# Side-chain recognition between a nanobody and uracil-DNA glycosylase

The target was a bacterial uracil-DNA glycosylase, the repair enzyme that removes uracil from DNA. The site was a surface of loops and helices on which prolines and other nonpolar residues lay among polar and basic side chains.

Target sequence: MFLNQEWSSFLQNELESDYYIKLQNFIDNEYKNRVVFPKYENIFRAFNLLSPDKVKVVIIGQDPYHGKGQANGLAFSVADDCKIPPSLVNIFKELVDDMNCKPPACGNLTKWAEEGVLLINTVLTVVESLPNSHKNIGWERLTDSVIKNLSDEKENLVFILWGSPSQKKEKLIDASKHLILKAPHPSPLSSYRGFFGSKPFSQTNAYLLACGNAKVDWSLS

Starting nanobody (VHH) sequence: ELQLVESGGGLVQAGGSLTVSCAASGDTSRIEFMGWSRQAPGKERELVAEIGSFGVILYADTVKGRFTISRDNAKNTLYLQMNSLKPEDTAMYYCAAAMRVGRVTFAIHWGQGTQVTVSG

Here is the predicted structure of the unmutated complex.
């Protein structure tokens, strides 16, 4: 698994731990013997696109899409030629309403990552058609350390926590140093109970500007 | 046309268990998401549990640890196993499916509901 030098230094204690060595060996065997998503080279894509020093915003997902051609290493994101999933459709409806921009043409969120948005799942791999198949093997410990280390070592970040599983990560985040935006999950059944109208994109940019940081271009154009 | 038919509701004593199911028939190929909501008398419909074609499972905090959602894709059937039932779980339980009706457009279809009544 390839993780760039900046993140390898940032997570050195975790990457040197016995649990990570066991995790790496388990994942390597899974990719050899099964169909696993995302593609092996994309497991750490969220990190490799965006160094720790350039992170402005963290958005937390659960585990990767388990269908062929869907997962691309970024939470909520799909490949260019993939149909837009229901939760991402709702994210885009809120984006258009909040920012008055053109509707995105596809579900690829790479430009958000390049703008400073860390799009991380709590579990980074999944076996084809077997959701949650790689839960509790060590991914959550690694990704919790990412959240915790960013909170401890950086200031003035925005953490966007959609739904109860992501909101449980709030305990890892120092709310005196960072903005925490919470809303219901964007899924079809929960989005109408407060996800729509939550305005996470404009609130993020208002906070970043108030802290003297460049805003995120959310438009995907 | 998509049809959602719930079954398995009934009367159960507090602390008991019940499984409700939802059979999907008709145009099931466009279903991208399924879930359970419930509505108690005089209250708004609330999320219970959901499972997507992309594998994300979410539970309401009030049912987490007691309820289990699952889906049999071969039978197009959604299940909700409810354990440790409380009188507060008394409600009409509705199956829902999100169907793709355009490139970026989804319609939510609801079943007729199945009544779960927890006495005690």
């Amino acid at each position: 698994m390839f993780l760039n030098q900046e993140w390898s230094s940032f997570l050195q204690n975790e990457l040197e731990s016995d649990y990570y060595i066991k995790l790496q060996n388990f994942i390597d065997n899974e990719y050899k013997n099964r169909v696993v998503f995302p593609k092996y080279e994309n497991i750490f894509r969220a990190f490799n696109l965006l160094s720790p020093d350039k992170v402005k915003v963290v958005i937390i997902g659960q585990d990767p899409y388990h269908g062929k051609g869907q997962a691309n290493g970024l939470a909520f994101s799909v490949a260019d030629d993939c149909k837009i999933p229901p939760s991402l459709v709702n994210i885009f409806k809120e984006l258009v309403d909040d920012m008055n921009c053109k509707p995105p043409a596809c579900g690829n969120l790479t430009k958000w990552a390049e703008e400073g948005v860390l799009l991380i799942n709590t579990v980074l791999t999944v076996v084809e058609s077997l959701p949650n198949s790689h839960k509790n093997i060590g991914w959550e410990r690694l990704t919790d350390s990412v959240i915790k280390n960013l909170s401890d070592e950086k200031e003035n970040l925005v953490f966007i926590l959609w739904g109860s599983p992501s909101q449980k990560k709030e305990k890892l985040i120092d709310a005196s140093k960072h903005l925490i935006l919470k809303a219901p999950h964007p899924s079809p059944l929960s989005s109408y109970r407060g996800f729509f109208g939550s305005k996470p994109f404009s609130q993020t940019n208002a906070y970043l500007l108030a802290c003297g940081n460049a805003k995120v271009d959310w438009s995907l154009s | 046309e998509l049809q959602l038919v719930e079954s398995g509701g009934g009367l159960v004593q507090a602390g008991g268990s019940l499984t409700v199911s939802c059979a999907a028939s008709g145009d099931t190929s466009r279903i991208e998401f399924m879930g359970w909501s419930r509505q108690a008398p005089g209250k708004e419909r609330e999320l219970v549990a959901e499972i997507g074609s992309f594998g994300v499972i979410l539970y309401a905090d009030t049912v987490k640890g007691r309820f289990t959602i699952s889906r049999d894709n071969a039978k197009n059937t959604l299940y909700l196993q409810m354990n440790s039932l409380k009188p507060e779980d008394t409600a009409m339980y509705y199956c829902a499916a999100a169907m793709r009706v355009g490139r970026v457009t989804f319609a939510i279809h609801w079943g007729q509901g199945t009544q779960v009544t927890v006495s005690g």

Residues were numbered sequentially along each chain, without an antibody numbering scheme. Each mutant was compared with its parent, the best design up to that point. All structures and effects on binding came from computation, and none was measured in an experiment.

## Arginine 100 to glutamate

This mutation reversed a charge in the nanobody's third complementarity-determining region (CDR3). The starting design could not be placed reliably on the enzyme, so the partners of Arg100 were unknown. Predicted binding was reduced, and the parent was kept. The mutant's placement was also uncertain, leaving no contacts to explain the loss.

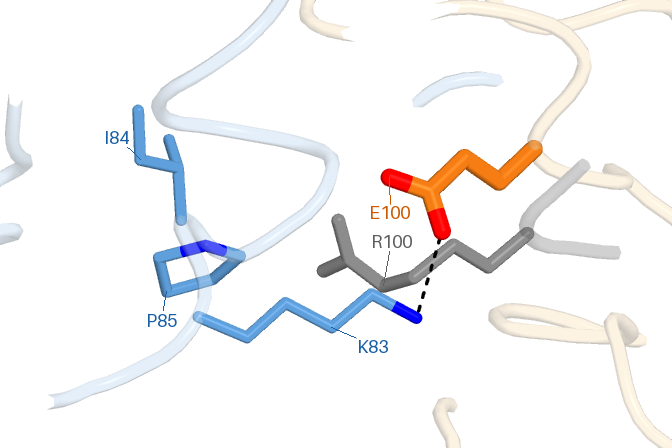
Arginine 100 (gray) to glutamate (orange), with target residues Lys83, Ile84 and Pro85 in blue. Only one of the repeated predictions is pictured each time, with dashes for its possible hydrogen bonds; the description keeps to bonds found in a majority of the models.

## Isoleucine 57 to lysine

In CDR2, the branched, nonpolar Ile57, which had no assignable contacts, gave way to a flexible, positively charged residue. Predicted affinity was lower, and isoleucine stayed. No dependable complex emerged to show why.

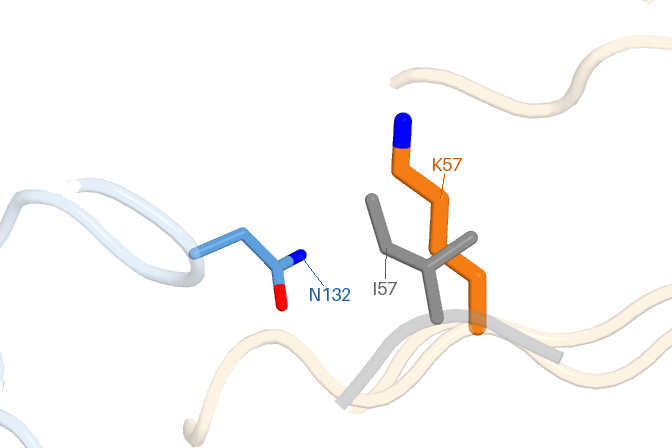
Isoleucine 57 to lysine, shown with target Asn132.

## Glutamate 32 to phenylalanine

An aromatic ring replaced the carboxylate of Glu32, a CDR1 residue whose partners were likewise undefined. The mutant had lower predicted affinity and was set aside. Its binding mode remained unresolved, so the loss of charge could not be distinguished from the gain in bulk.

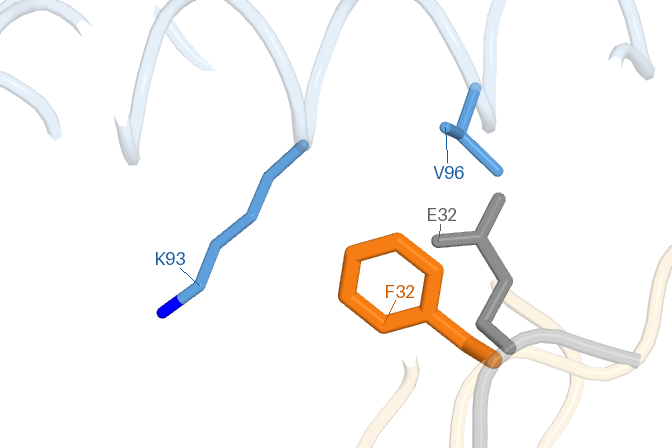
Glutamate 32 to phenylalanine, with the parent superimposed on the mutant's pose and target Lys93 and Val96 drawn.

## Isoleucine 57 to threonine

Threonine preserved the branching of Ile57, still without known partners, in a smaller and more polar side chain. Predicted binding was reduced, and the parent remained. This mutant had no reliable orientation either. Since lysine and threonine both added polarity, hydrophobic character may have mattered here, perhaps within the nanobody itself.

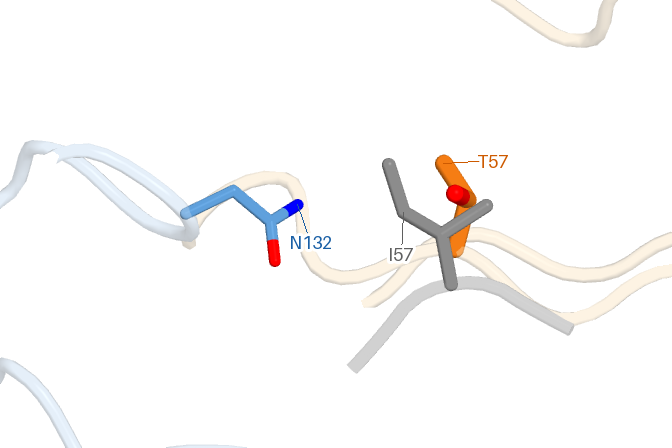
Isoleucine 57 to threonine, shown with target Asn132.

## Glutamate 32 to proline

Proline removed the charge of Glu32 and constrained the CDR1 backbone, where no contacts had been established. Predicted affinity was lower, so glutamate was retained. The complex was again uncertain, but the similar results with two very different neutral residues suggested that the carboxylate was useful.

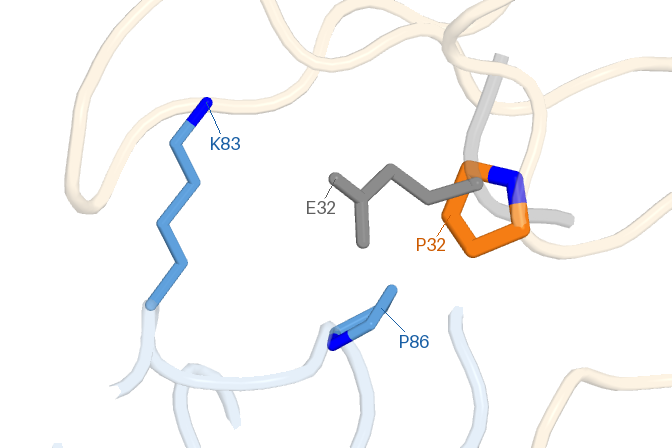
Glutamate 32 to proline, with target Lys83 and Pro86.

## Arginine 100 to lysine

This conservative mutation kept the positive charge of Arg100, whose contacts were still unknown. It reduced predicted binding and was dropped. No trustworthy model of the complex resulted. With lysine and glutamate both falling short, charge alone seemed insufficient, and the reach or flat guanidinium group of arginine may have counted.

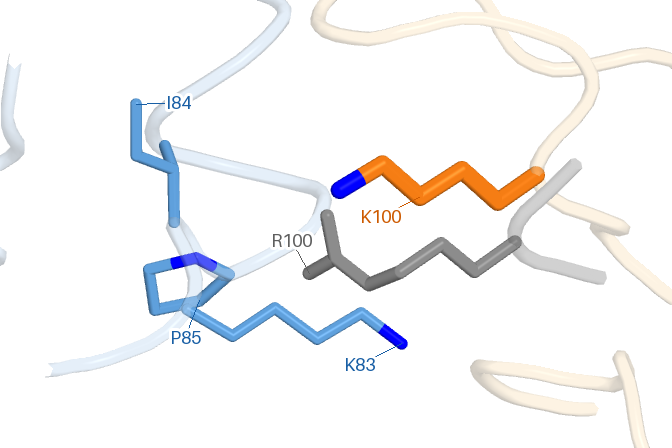
Arginine 100 to lysine, with target Lys83, Ile84 and Pro85.

## Valine 56 to asparagine

Val56 in CDR2, with no defined partner in the parent, was exchanged for a polar amide. Predicted binding was essentially unchanged, and valine was kept. Asn56 made no persistent contact with the enzyme, consistent with its lack of effect.

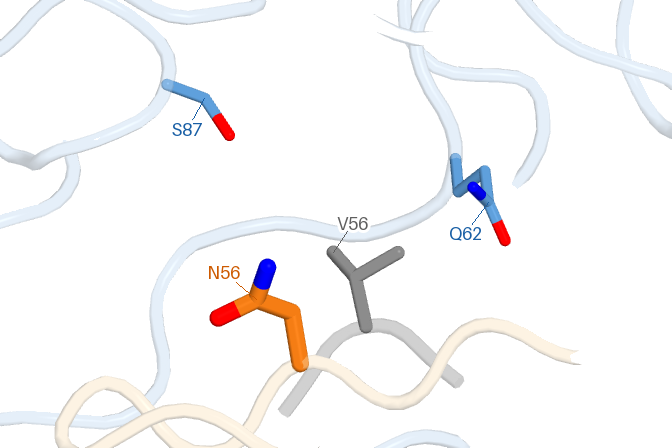
Valine 56 to asparagine, with target Gln62 and Ser87.

## Arginine 103 to glutamate and valine 104 to leucine

Two adjacent CDR3 residues, neither with known contacts, changed together: one reversed its charge and the other gained a carbon. Predicted affinity was far higher, and the double mutant became the parent.

The nanobody now had a defined position on the enzyme. Its Glu103 rested against target Pro103, while Leu104 lay among target Val89, Phe92, Lys93 and Pro103. Leucine plausibly reached farther than valine into this largely nonpolar patch, to which a lysine could contribute its hydrocarbon stem. The charge reversal may also have suited the neighborhood of Lys93, although no salt bridge to Glu103 appeared. Neither mutation was examined alone, so the gain belonged to the pair.

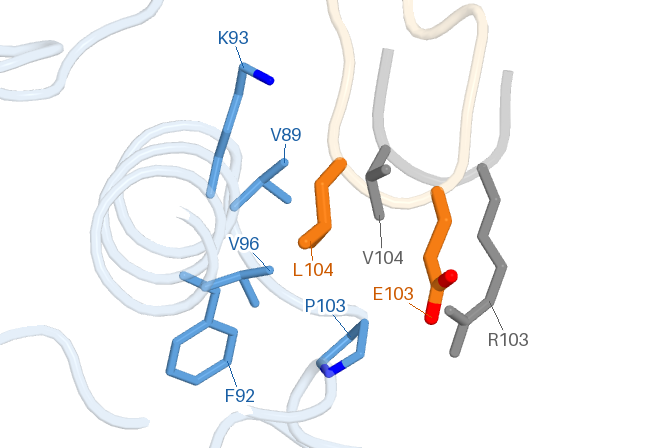
Arginine 103 to glutamate and valine 104 to leucine, with the earlier binder superimposed on the new pose and target Val89, Phe92, Lys93, Val96 and Pro103 drawn.

## Alanine 98 to methionine

Ala98 in CDR3 sat against target Pro188, and methionine greatly lengthened its side chain. Predicted binding was sharply reduced, and alanine stayed. The mutant could no longer be positioned with confidence. A likely reason was that the close approach to Pro188 left room for little more than a methyl group.

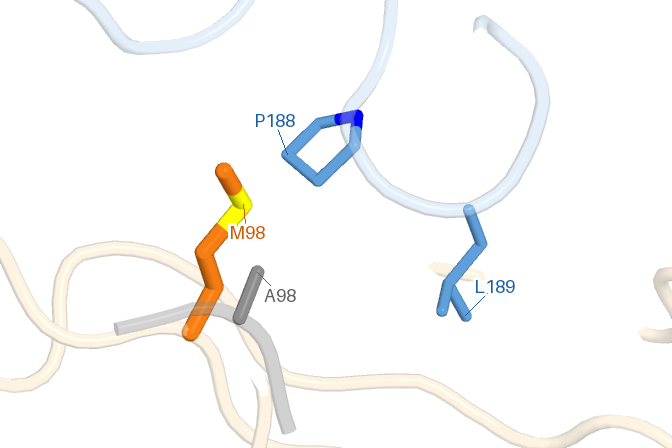
Alanine 98 to methionine, with target Pro188 and Leu189.

## Alanine 96 to isoleucine

At the base of CDR3, Ala96 touched target Leu189 and was replaced by a bulkier, branched residue. Predicted affinity was about the same, so the parent was retained. Ile96 still met Leu189, and nanobody Phe33 gained a contact with it, but nanobody Glu50 lost its hydrogen bonds to the Leu189 backbone and to target Ser190. Added packing and lost polar interactions may have offset each other.

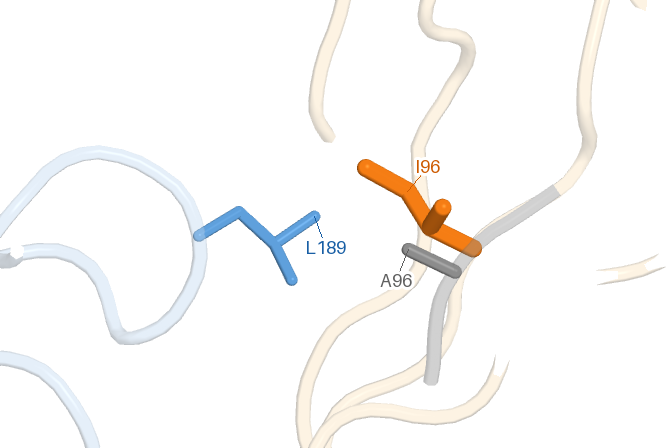
Alanine 96 to isoleucine, with target Leu189.

## Glycine 52 to aspartate

Gly52 in CDR2 had no lasting contact with the target, and the mutation gave it a short acidic side chain. Predicted binding was improved, and Asp52 was carried forward.

The aspartate packed against target Pro86. Nanobody Phe33 exchanged its contacts with target Pro86 and Ser187 for one with Leu189, which nanobody Trp110 also reached, while framework Leu47 parted from target Ser190. Asp52 formed no salt bridge, so the benefit may have come from filling space beside the proline, restraining the loop, or the accompanying rearrangement.

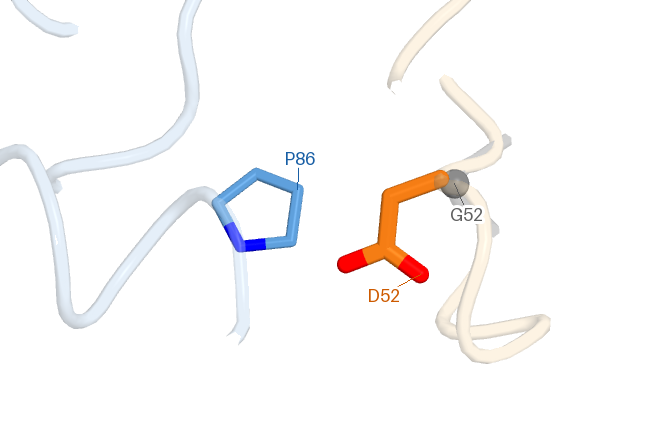
Glycine 52 to aspartate, with target Pro86.

## Leucine 58 to alanine and leucine 104 to tryptophan

One leucine was shortened and another enlarged. Leu58 in CDR2 had leaned on target His185, and Leu104 in CDR3 had occupied the patch formed by target Val89, Phe92, Lys93 and Pro103. Predicted affinity was much lower, and both leucines were kept.

Ala58 no longer held any steady contact. Trp104 stayed on the patch, losing Lys93 and reaching target Pro104. Nearby, nanobody Arg100, Glu103 and Phe106 lost their respective contacts with target Val89, Pro103 and Asn90. New packing of nanobody Phe33 on target Ser187 and a hydrogen bond from the nanobody's Gly55 backbone to target His66 did not compensate. The large indole may have displaced CDR3, but its effect could not be separated from the truncation at position 58.

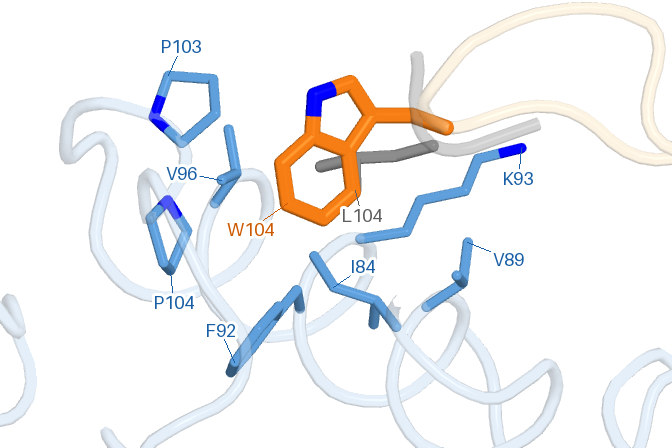
Leucine 104 to tryptophan, with target Ile84, Val89, Phe92, Lys93, Val96, Pro103 and Pro104.

## Phenylalanine 33 to alanine

Phe33 in CDR1 contacted target Pro188 and Leu189, and the mutation removed its ring. Predicted affinity was higher, making this mutant the parent.

Ala33 retained the contact with Pro188, although it and nanobody Trp110 no longer touched Leu189. Nanobody Leu47 returned to target Ser190, and Glu50 gained a hydrogen bond to the target's Leu189 backbone. The ring had probably crowded this loop of the enzyme, so that removing it let neighboring residues fit more closely.

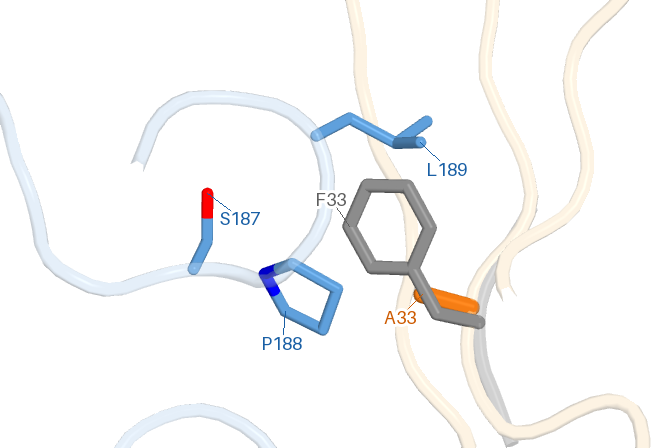
Phenylalanine 33 to alanine, with target Ser187, Pro188 and Leu189.

## Phenylalanine 54 to methionine

Phe54 in CDR2 nestled among target Tyr65, Gln70, Cys82, Lys83, Pro85 and Pro86, with its backbone hydrogen-bonded to His66. Replacing the ring with a flexible thioether left predicted binding about unchanged, and phenylalanine was retained. Met54 preserved the hydrogen bond and the packing on Tyr65, Gln70 and Pro85. These shared interactions apparently sufficed without an aromatic ring.

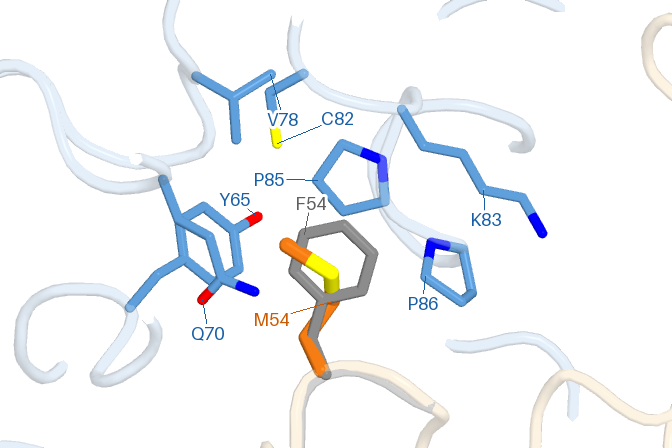
Phenylalanine 54 to methionine, with target Tyr65, Gln70, Val78, Cys82, Lys83, Pro85 and Pro86.

## Glycine 55 to glutamate

Gly55 in CDR2, which only grazed target His66 and Pro131, received a long acidic side chain. Predicted affinity was little altered, and glycine stayed. Glu55 brushed the same residues just as lightly, suggesting that it pointed mostly into solvent.

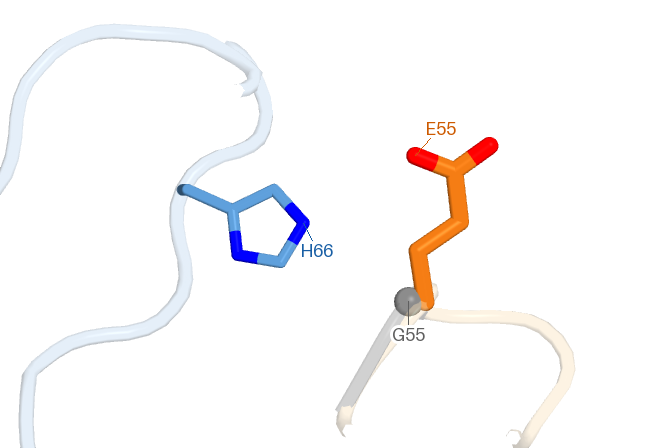
Glycine 55 to glutamate, with target His66.

## The resulting design

The best design combined arginine 103 to glutamate, valine 104 to leucine, glycine 52 to aspartate and phenylalanine 33 to alanine. Its predicted affinity was far higher than that of the starting nanobody, and its interface was modelled with confidence.

Final sequence: ELQLVESGGGLVQAGGSLTVSCAASGDTSRIEAMGWSRQAPGKERELVAEIDSFGVILYADTVKGRFTISRDNAKNTLYLQMNSLKPEDTAMYYCAAAMRVGELTFAIHWGQGTQVTVSG

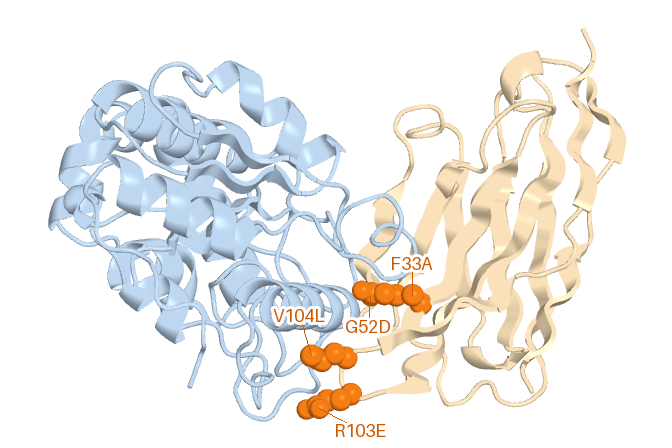
The whole final complex, with the target in pale blue, the nanobody in pale orange and the side chains that differ from the start as orange spheres.

## What the target favored in a binder

The predictions favored nonpolar packing in three areas. On the target's Val89, Phe92 and Pro103 patch, the preferred combination was a medium-sized leucine at nanobody position 104 beside Glu103, with Arg100 and Phe106 also covering Val89. Near target Tyr65 and Pro85, nanobody position 54 accepted either phenylalanine or methionine, while aspartate at 52 was preferred to glycine beside target Pro86. Against target Pro188, alanine was favored at nanobody positions 33 and 98, and the neighboring target Leu189 was surrounded by nanobody Leu47, Glu50, Ala96 and Ile108.

Polar contacts complemented this packing. Nanobody Glu32 formed a salt bridge with target Lys83, a possible explanation for the earlier preference for glutamate there. Nanobody Glu50 hydrogen-bonded to target Ser187 and the Leu189 backbone, and framework Asp61 paired with target Lys168, although neither nanobody residue was mutated.

The predictions argued against bulk opposite Pro188 and against combining tryptophan at 104 with alanine at 58. In the starting background, they also disfavored every tested replacement of Glu32, Ile57 and Arg100, whereas the mutations tried at 55, 56 and 96 made little difference to their respective parents. Overall, predicted binding appeared to depend more on matching each side chain to the available space than on giving it more contacts.